# Reading a nanobody interface, one mutation at a time

The target is the Orf172 DNA-binding domain-containing protein of bacteriophage T5.

Target sequence: MKTKSNNRDDRVSHMLQWLRASGLFDGLPSTIERAISGYAMHMTRAACTKKYGKVDRSLKYFNTQLSRQRLFATMTMNILCHRLGINSNIGYVYIVSNPAYPGWFKVGAAKDAETRLITYQTSSPFRDFRLEWYMPCTNYKELEKQFHSISGFTHEWVNLPLKEVKEILLTLV

Starting nanobody, numbered sequentially along the chain: QVQLVESGGGLVQVGGSLRLSCVVSGSTSDDHSMGWYRQAPGKRREMVADILYSGRILYAGSVKGRFTISRDNAKKTSYLQMNNVKPEDTGVYYCRLLGERTYWGQGTQVTVSS

Predicted complex (target, then binder):
């Protein structure tokens, strides 16, 4: 077990301290989403105040920052839950491709997207699956289910531009 | 500045019909997608229907065959025709436009009563 502190340790400690003060996280998995959302908003408001001296939700900066802070909060919560022994249901949604199927992408979900990519490589004689994109989310199984339930997407592979696949997933998160 | 205004929400009986409209004001690029998303209390926002910038139309499986998305580019309007509505269709319906960035409307409430 490592005892050295680093930036990740500092982020986890800051989030835990804030969550204790806010009461948004009580250690139960059912409170993880509200804790992430609350912390992300807190950090977004702090960043807006630092940059502009005020919080203006109509600015593009606010929305861009909120999306970024939610990503960081989800990643930090995943580390926190792991350290506390809490089953977070935090995992990853991801997009893979293979040069054998140009223009096609596969959307999946897993606890760890890079480990799942290794599994895909065993299904190709050339080990040529590519992880195009992934992000952490608190309900990755439901997001995968929702994506795969889109009419015409009953197969695991979709023939859409990567940008559109990303935007659908970002909208559903 | 781009704004989206939804209308047509309200109370509808199970099995009934409702038509939502979303009017886009302001200047947008020609290459954009328009869609409808919904959120029930305590649930994540979910896709209902989307017209992608490629022209391809997507539906959530739960609404396929019952809902129809369309758009009128001359009027800068997207429509969602909701037929044979069910209690699980209850929620706030948001219009979304994806161009250079994502725009959302304020939402319109749809409540399906038994």
């Amino acid at each position: 077990m490592k005892t050295k502190s680093n930036n990740r340790d500092d982020r986890v400690s800051h989030m835990l301290q804030w969550l204790r003060a806010s009461g948004l996280f009580d250690g139960l998995p059912s409170t993880i989403e509200r804790a992430i959302s609350g912390y992300a908003m807190h950090m977004t408001r702090a960043a807006c105040t630092k940059k502009y001296g005020k919080v203006d939700r109509s600015l593009k900066y606010f929305n861009t920052q909120l999306s970024r802070q939610r990503l960081f909060a989800t990643m930090t919560m995943n580390i926190l839950c792991h350290r506390l022994g809490i089953n977070s249901n935090i995992g990853y949604v991801y997009i893979v491709s293979n040069p054998a199927y140009p223009g096609w992408f596969k959307v999946g979900a897993a606890k760890d997207a890079e480990t799942r990519l290794i599994t895909y490589q065993t299904s190709s004689p050339f080990r040529d699956f590519r992880l195009e994109w992934y992000m952490p989310c608190t309900n990755y199984k439901e997001l995968e289910k929702q994506f795969h339930s889109i009419s015409g997407f009953t197969h695991e592979w979709v023939n859409l531009p990567l940008k559109e696949v990303k935007e659908i997933l970002l909208t559903l998160v | 500045q781009v704004q989206l205004v939804e209308s047509g929400g309200g109370l509808v009986q199970v099995g009934g019909s409702l038509r939502l409209s979303c009017v886009v004001s302001g200047s947008t690029s020609d290459d954009h997608s328009m869609g409808w998303y919904r959120q029930a209390p305590g649930k994540r926002r979910e896709m209902v229907a989307d017209i992608l910038y490629s022209g391809r139309i997507l539906y959530a499986g739960s609404v396929k065959g019952r809902f129809t998305i369309s758009r009128d580019n001359a009027k800068k309007t997207s429509y969602l025709q909701m037929n044979n509505v069910k209690p699980e269709d209850t929620g706030v319906y948001y219009c979304r436009l994806l161009g250079e960035r994502t725009y959302w409307g304020q939402g319109t409430q749809v409540t399906v009563s038994s």

The structures here, and the direction of every binding change, come from computation and have not been confirmed by measurement.

## L58R

Problem: L58 sits in CDR2 of the nanobody, and the first variant replaces it with arginine. What does a long, charged side chain do here?

Solution: The modelled interaction gets much weaker, so the template stays as it is. L58 packs against the target's I150 and F153, two hydrophobic residues. With R58 the model finds no reliable placement, so there are no new contacts to read. A likely reason is that a positive charge is poorly suited to a hydrophobic patch.

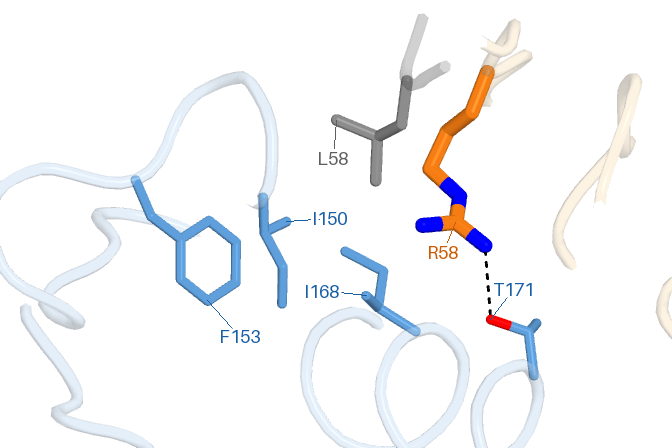
L58R in close-up, old side chain gray and new one orange, with the target's I150, F153, I168 and T171 in blue. Dashes in these pictures mark polar contacts in a single prediction; the description keeps to bonds found in a majority of the models.

## Y53T

Problem: Y53 is also in CDR2. The mutation to threonine removes a large aromatic ring and leaves a small polar side chain. Is that a sacrifice?

Solution: Predicted affinity increases, and Y53T is carried into the template. Y53 packs on the target's E164 and hydrogen-bonds to it through its backbone. T53 engages E167 instead, with a backbone hydrogen bond, a further hydrogen bond and packing. Nearby, L52 now reaches E167 too. Perhaps a small polar residue simply suits this acidic spot better than a bulky ring.

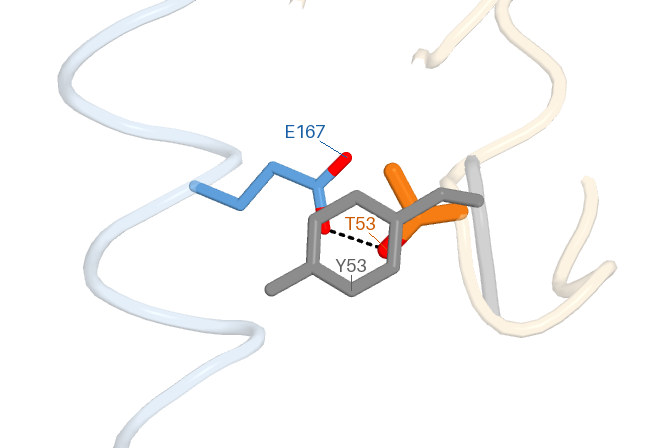
Y53T in close-up, with the target's E167.

## L58W

Problem: Position 58 again, now with tryptophan. The side chain stays hydrophobic but becomes much larger. Does more surface mean more binding?

Solution: There is a large predicted loss, and L58 is kept. W58 still packs on the target's I150, F153 and I168, and adds S151. The binder shifts, however, and the backbone pairings of Y59 with S151 and G61 with S149 disappear. A new salt bridge from D31 to the target's K163 does not make up for this. The inference is that tryptophan is too bulky for the site.

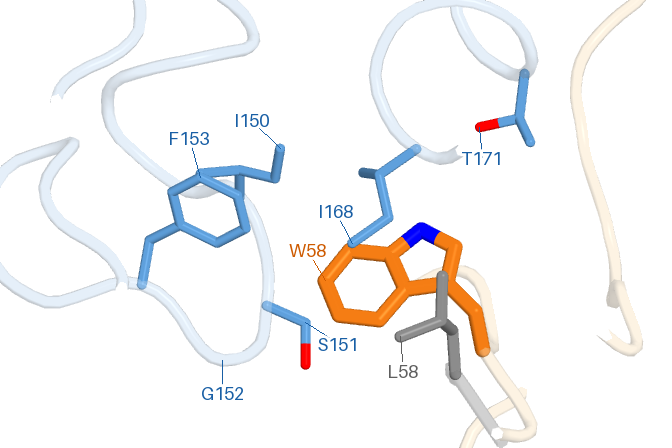
L58W in close-up, with the target's I150, S151, G152, F153, I168 and T171.

## S33N, R56T and E100S

Problem: Three mutations arrive together, one in each CDR: S33N in CDR1, R56T in CDR2 and E100S in CDR3. Can small polar side chains serve at all three?

Solution: Predicted affinity decreases sharply, and none of the three is kept. In the template, R56 forms a salt bridge with the target's E164 and packs on L160, E100 forms one with K60, and S33 only grazes E167 and T171. The variant has no dependable modelled pose. Losing two charged partners may contribute, but the mutations cannot be separated.

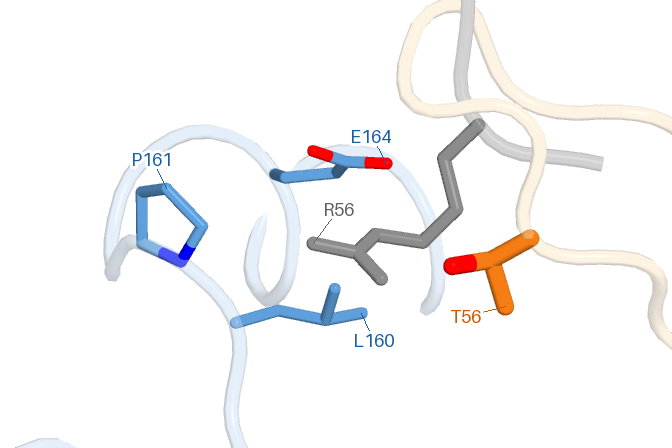
R56T in close-up, with the target's L160, P161 and E164.

## E100L, R101N and Y103R

Problem: All three mutations fall in CDR3. E100L removes a negative charge, R101N removes a positive one and Y103R adds one. What is the net effect?

Solution: The modelled interaction gets stronger, and all three mutations join the template. The contacts do not explain why. E100 gives up its salt bridge with the target's K60, and R101 its packing on N63. In return, L100 lightly touches N63 and S67, N101 brushes S67, and R103 comes near R57. The gain belongs to the trio, not to any one member.

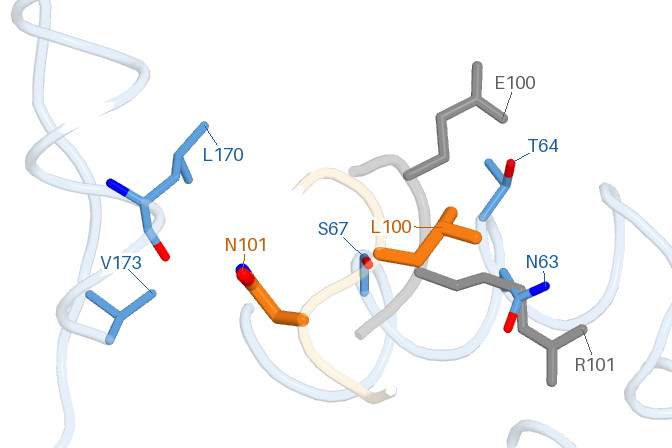
R101N and E100L in close-up, with the target's N63, T64, S67, L170 and V173.

## L52F, R56K and Y59K

Problem: This variant changes CDR2 in three places. L52F enlarges a hydrophobic side chain, R56K keeps a positive charge, and Y59K introduces one. Are these safe substitutions?

Solution: There is a predicted loss, and the template is unchanged. F52 packs on the target's L160, E164 and I168, where L52 packs on E167 and I168. K56 still packs on L160 and bonds to the backbone of N159, but the salt bridge between R56 and E164 is gone. K59 retains the backbone pairing with S151. The missing salt bridge is a plausible cost, though the three changes are not isolated.

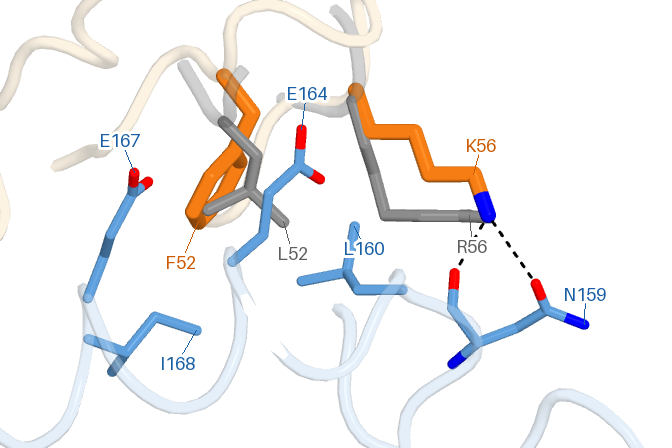
L52F and R56K in close-up, with the target's N159, L160, E164, E167 and I168.

## R103K

Problem: R103 lies in CDR3. Lysine keeps its positive charge but changes its shape. Does the exact side chain matter?

Solution: Predicted affinity is essentially unchanged, so the template keeps R103. The arginine makes only slight contact with the target's R57, and the lysine makes no lasting contact at all. With so little to lose, a neutral result is reasonable.

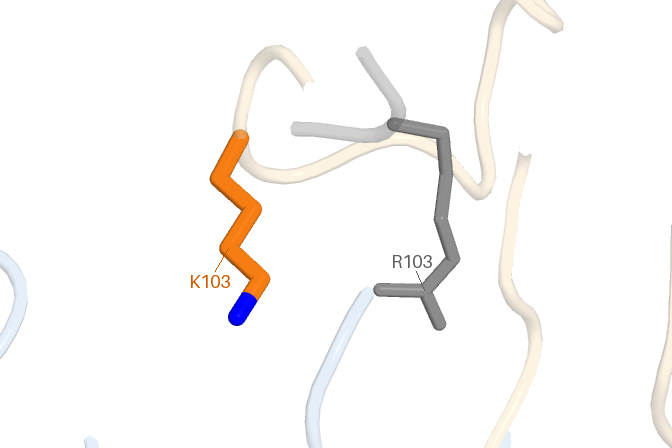
R103K in close-up, with no target residue near enough to be drawn.

## S27T, T53R and Y59L

Problem: S27T is in CDR1, while T53R and Y59L are in CDR2. T53 sits beside an acidic residue of the target. Would an arginine there do better?

Solution: The modelled interaction gets weaker, and the template stands. R53 does form a salt bridge with the target's E167, but it replaces T53's two hydrogen bonds and lies close to the positively charged K163. Repulsion from that lysine may offset the attraction. Position 27 touches nothing before or after, and L59 keeps the backbone pairing with S151. Even so, the loss cannot be pinned on T53R alone.

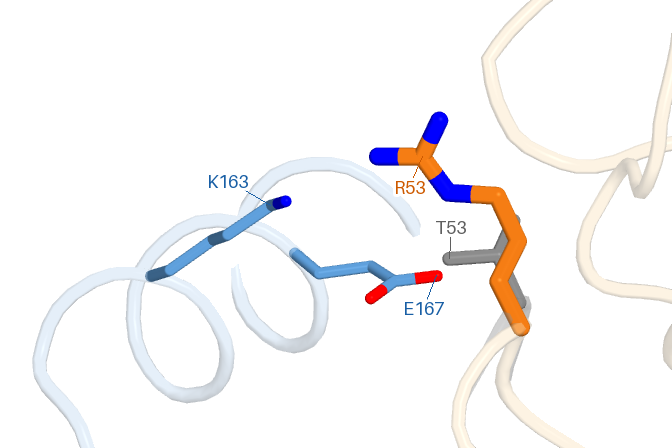
T53R in close-up, with the target's K163 and E167.

## S33Y, R96I and L100S

Problem: S33Y puts an aromatic ring in CDR1. In CDR3, R96I removes a charge and L100S swaps a hydrophobic residue for a small polar one. How does the combination fare?

Solution: It brings a large predicted loss, and nothing is carried forward. In the template, the R96 side chain hydrogen-bonds to the backbone of the target's T171 and V173, while S33 and L100 make only light contacts. The variant yields no trustworthy pose. Isoleucine cannot make R96's hydrogen bonds, which may matter, but the shares of blame remain unknown.

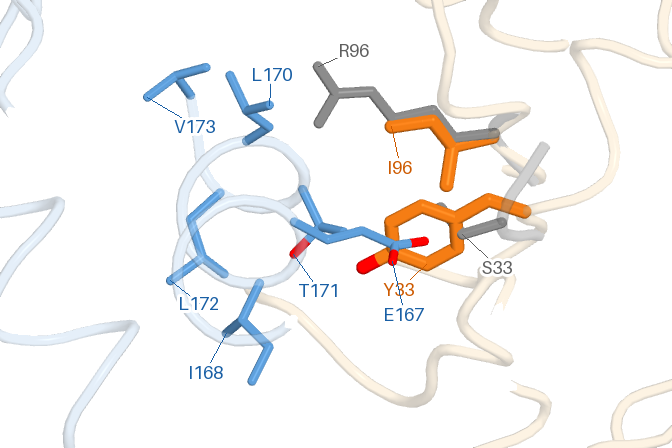
R96I and S33Y in close-up, with the target's E167, I168, L170, T171, L172 and V173.

## R56M

Problem: Now R56 changes alone. Methionine is long and flexible like arginine, but uncharged. Is length enough?

Solution: Predicted affinity decreases, and R56 stays. M56 still packs on the target's L160 but loses both the packing and the salt bridge with E164. The binder also shifts, costing T53 its backbone hydrogen bond to E167, though T53 gains one to E164. The inference is that the charge at position 56 matters, not just the length.

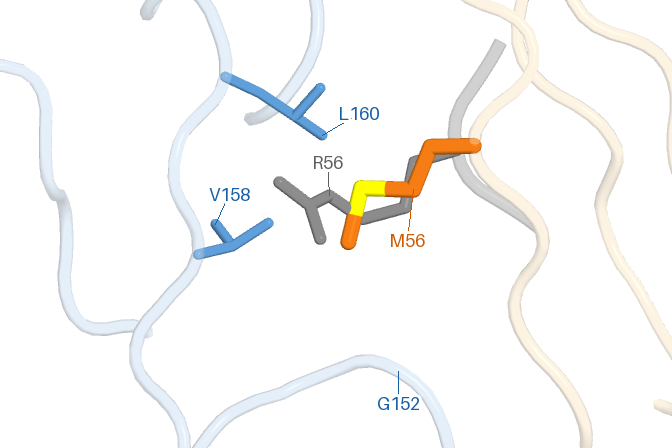
R56M in close-up, with the target's G152, V158 and L160.

## L100F

Problem: L100 in CDR3 becomes phenylalanine, trading one hydrophobic side chain for a larger aromatic one. Does the ring find a partner?

Solution: The modelled interaction stays about as strong as before, and L100 is kept. The leucine only skims the target's N63 and S67, and the phenylalanine has no stable contact. The light contact lost here seems to be worth little.

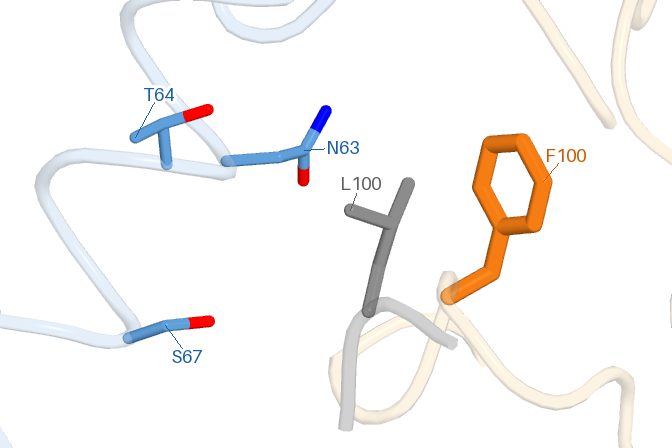
L100F in close-up, with the target's N63, T64 and S67.

## S33I

Problem: S33 in CDR1 has so far changed only in company. Here it becomes isoleucine on its own. What does a mid-sized hydrophobic side chain do?

Solution: There is a predicted gain, and S33I enters the template. Where S33 barely reaches the target's E167 and T171, I33 packs firmly on both. Elsewhere, L52 and S54 now pack on E164, and the N101 side chain bonds to the backbone of N63. A larger nonpolar side chain probably covers more of this surface than serine can.

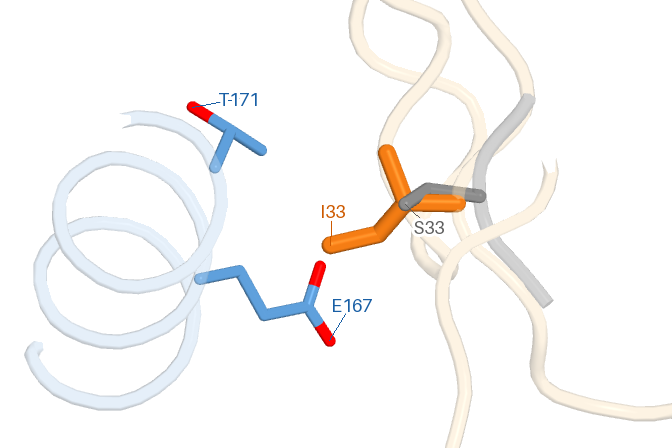
S33I in close-up, with the target's E167 and T171.

## L52W

Problem: L52 in CDR2 is replaced by tryptophan. Can this position use the extra size?

Solution: Predicted affinity drops sharply, and L52 remains. The leucine packs on the target's E164, whereas the tryptophan variant has no pose that can be relied on. Excess bulk is the likeliest explanation, since both residues are largely hydrophobic.

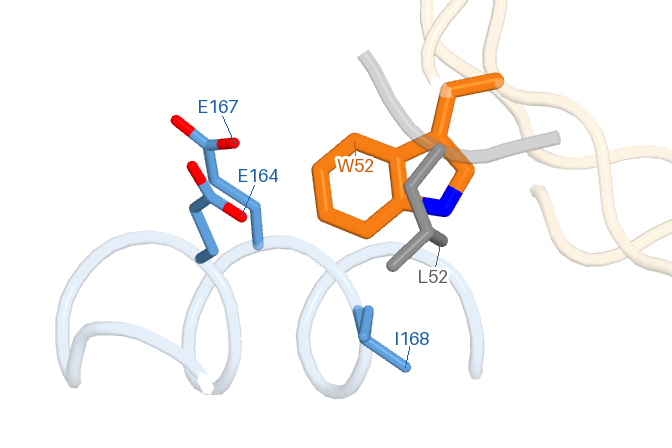
L52W in close-up, with the target's E164, E167 and I168.

## D50G, S54A and R56N

Problem: Three CDR2 side chains are trimmed at once: D50G, S54A and R56N. How much does the loop depend on their polar groups?

Solution: The modelled interaction becomes far weaker, and the template is retained. S54 loses its hydrogen bond to the target's E164 but still packs there. N56 replaces the salt bridge to E164 with a hydrogen bond and no longer packs on L160. D50 gives up only a faint contact with T171. M47 also leaves I150, and L58 leaves F153. Weaker polar contact with E164 may be part of the cause, but no single mutation can be blamed.

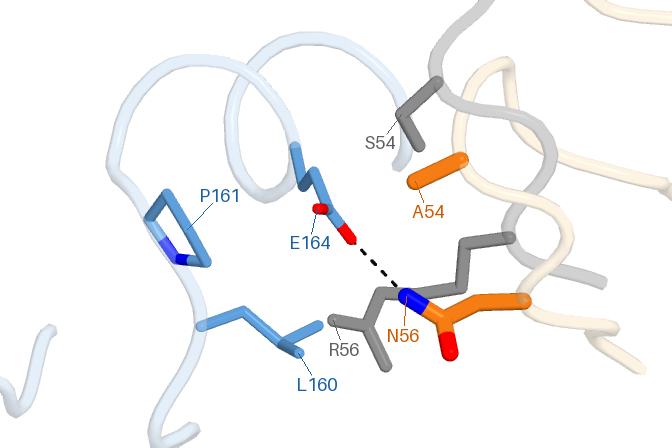
R56N and S54A in close-up, with the target's L160, P161 and E164.

## R56V

Problem: R56 is tested alone again, this time as valine, which is short and nonpolar. What remains?

Solution: Very little: the predicted loss is large, and R56 is kept. V56 just touches the target's E164, with no salt bridge and no packing on L160. M47 also loses I150, and L58 loses F153. Valine lacks both the charge and the length of arginine, which fits the result.

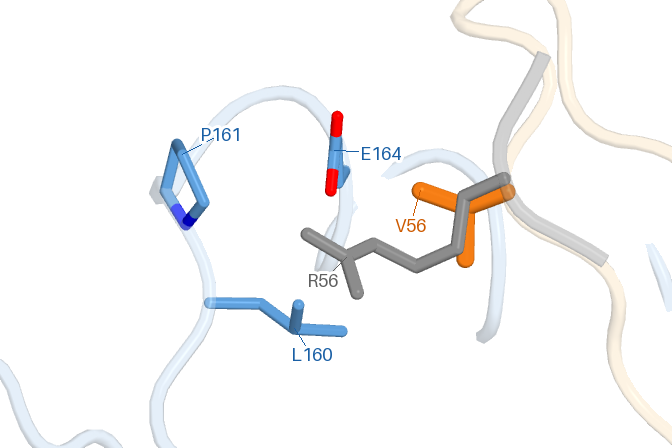
R56V in close-up, with the target's L160, P161 and E164.

## R56H

Problem: Histidine at position 56 is polar and aromatic, and usually carries little positive charge. Can it stand in for arginine?

Solution: Predicted affinity decreases, so R56 stays. H56 packs on the target's L160 and E164, just as arginine does, but without the salt bridge. The backbone pairing of Y59 with S151 is lost as well. Packing alone, it seems, does not replace the charge.

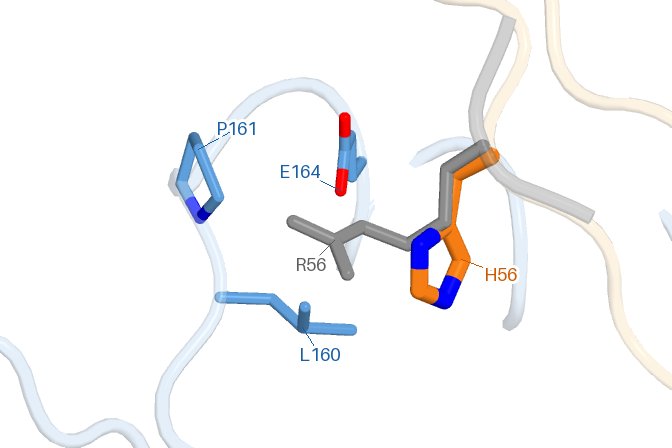
R56H in close-up, with the target's L160, P161 and E164.

## The final design

The best design is the template that S33I produced. It carries S33I, Y53T, E100L, R101N and Y103R, and its predicted affinity is much higher than that of the starting nanobody.

Final nanobody sequence: QVQLVESGGGLVQVGGSLRLSCVVSGSTSDDHIMGWYRQAPGKRREMVADILTSGRILYAGSVKGRFTISRDNAKKTSYLQMNNVKPEDTGVYYCRLLGLNTRWGQGTQVTVSS

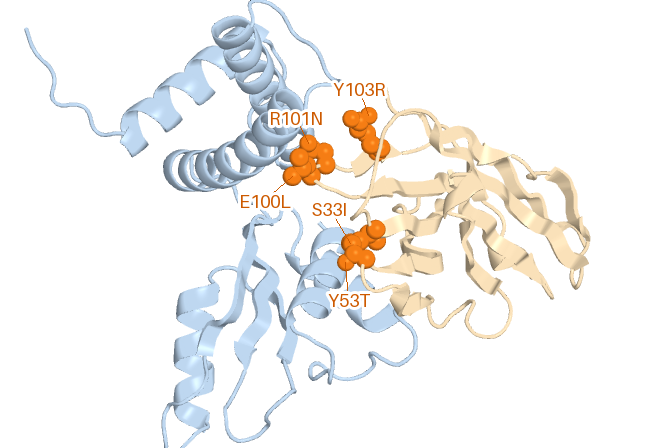
The whole final complex, target pale blue and binder pale orange, with the side chains that differ from the start as orange spheres.

## What this target wants from a binder

The predictions favor a CDR2 that meets the target's acidic helix residues, E164 and E167, with matched polar groups. Position 56 is the clearest case. Arginine pairs with E164 and packs on L160, while methionine, histidine and valine each do worse alone. Lysine, threonine and asparagine appear only in losing combinations, so their own effects are less certain. At position 53, small, polar threonine is favored over tyrosine, and arginine is doubtful.

Positions 52 and 58 favor leucine. Tryptophan is strongly disfavored at both, as is arginine at 58; phenylalanine at 52 is in doubt, having been tried only in a group. Position 33 favors isoleucine, which packs on E167 and T171, over serine.

The backbone pairings of Y59 with S151 and G61 with S149 look worth preserving. So does R96, which bonds to the backbone of T171, although its replacement was never tested alone. In CDR3, L100, N101 and R103 are favored as a set. Phenylalanine at 100 and lysine at 103 change little, so those two positions seem tolerant of similar side chains.

What to avoid, on these predictions, is charge against the I150 and F153 patch, oversized rings at 52 and 58, and the loss of arginine at 56.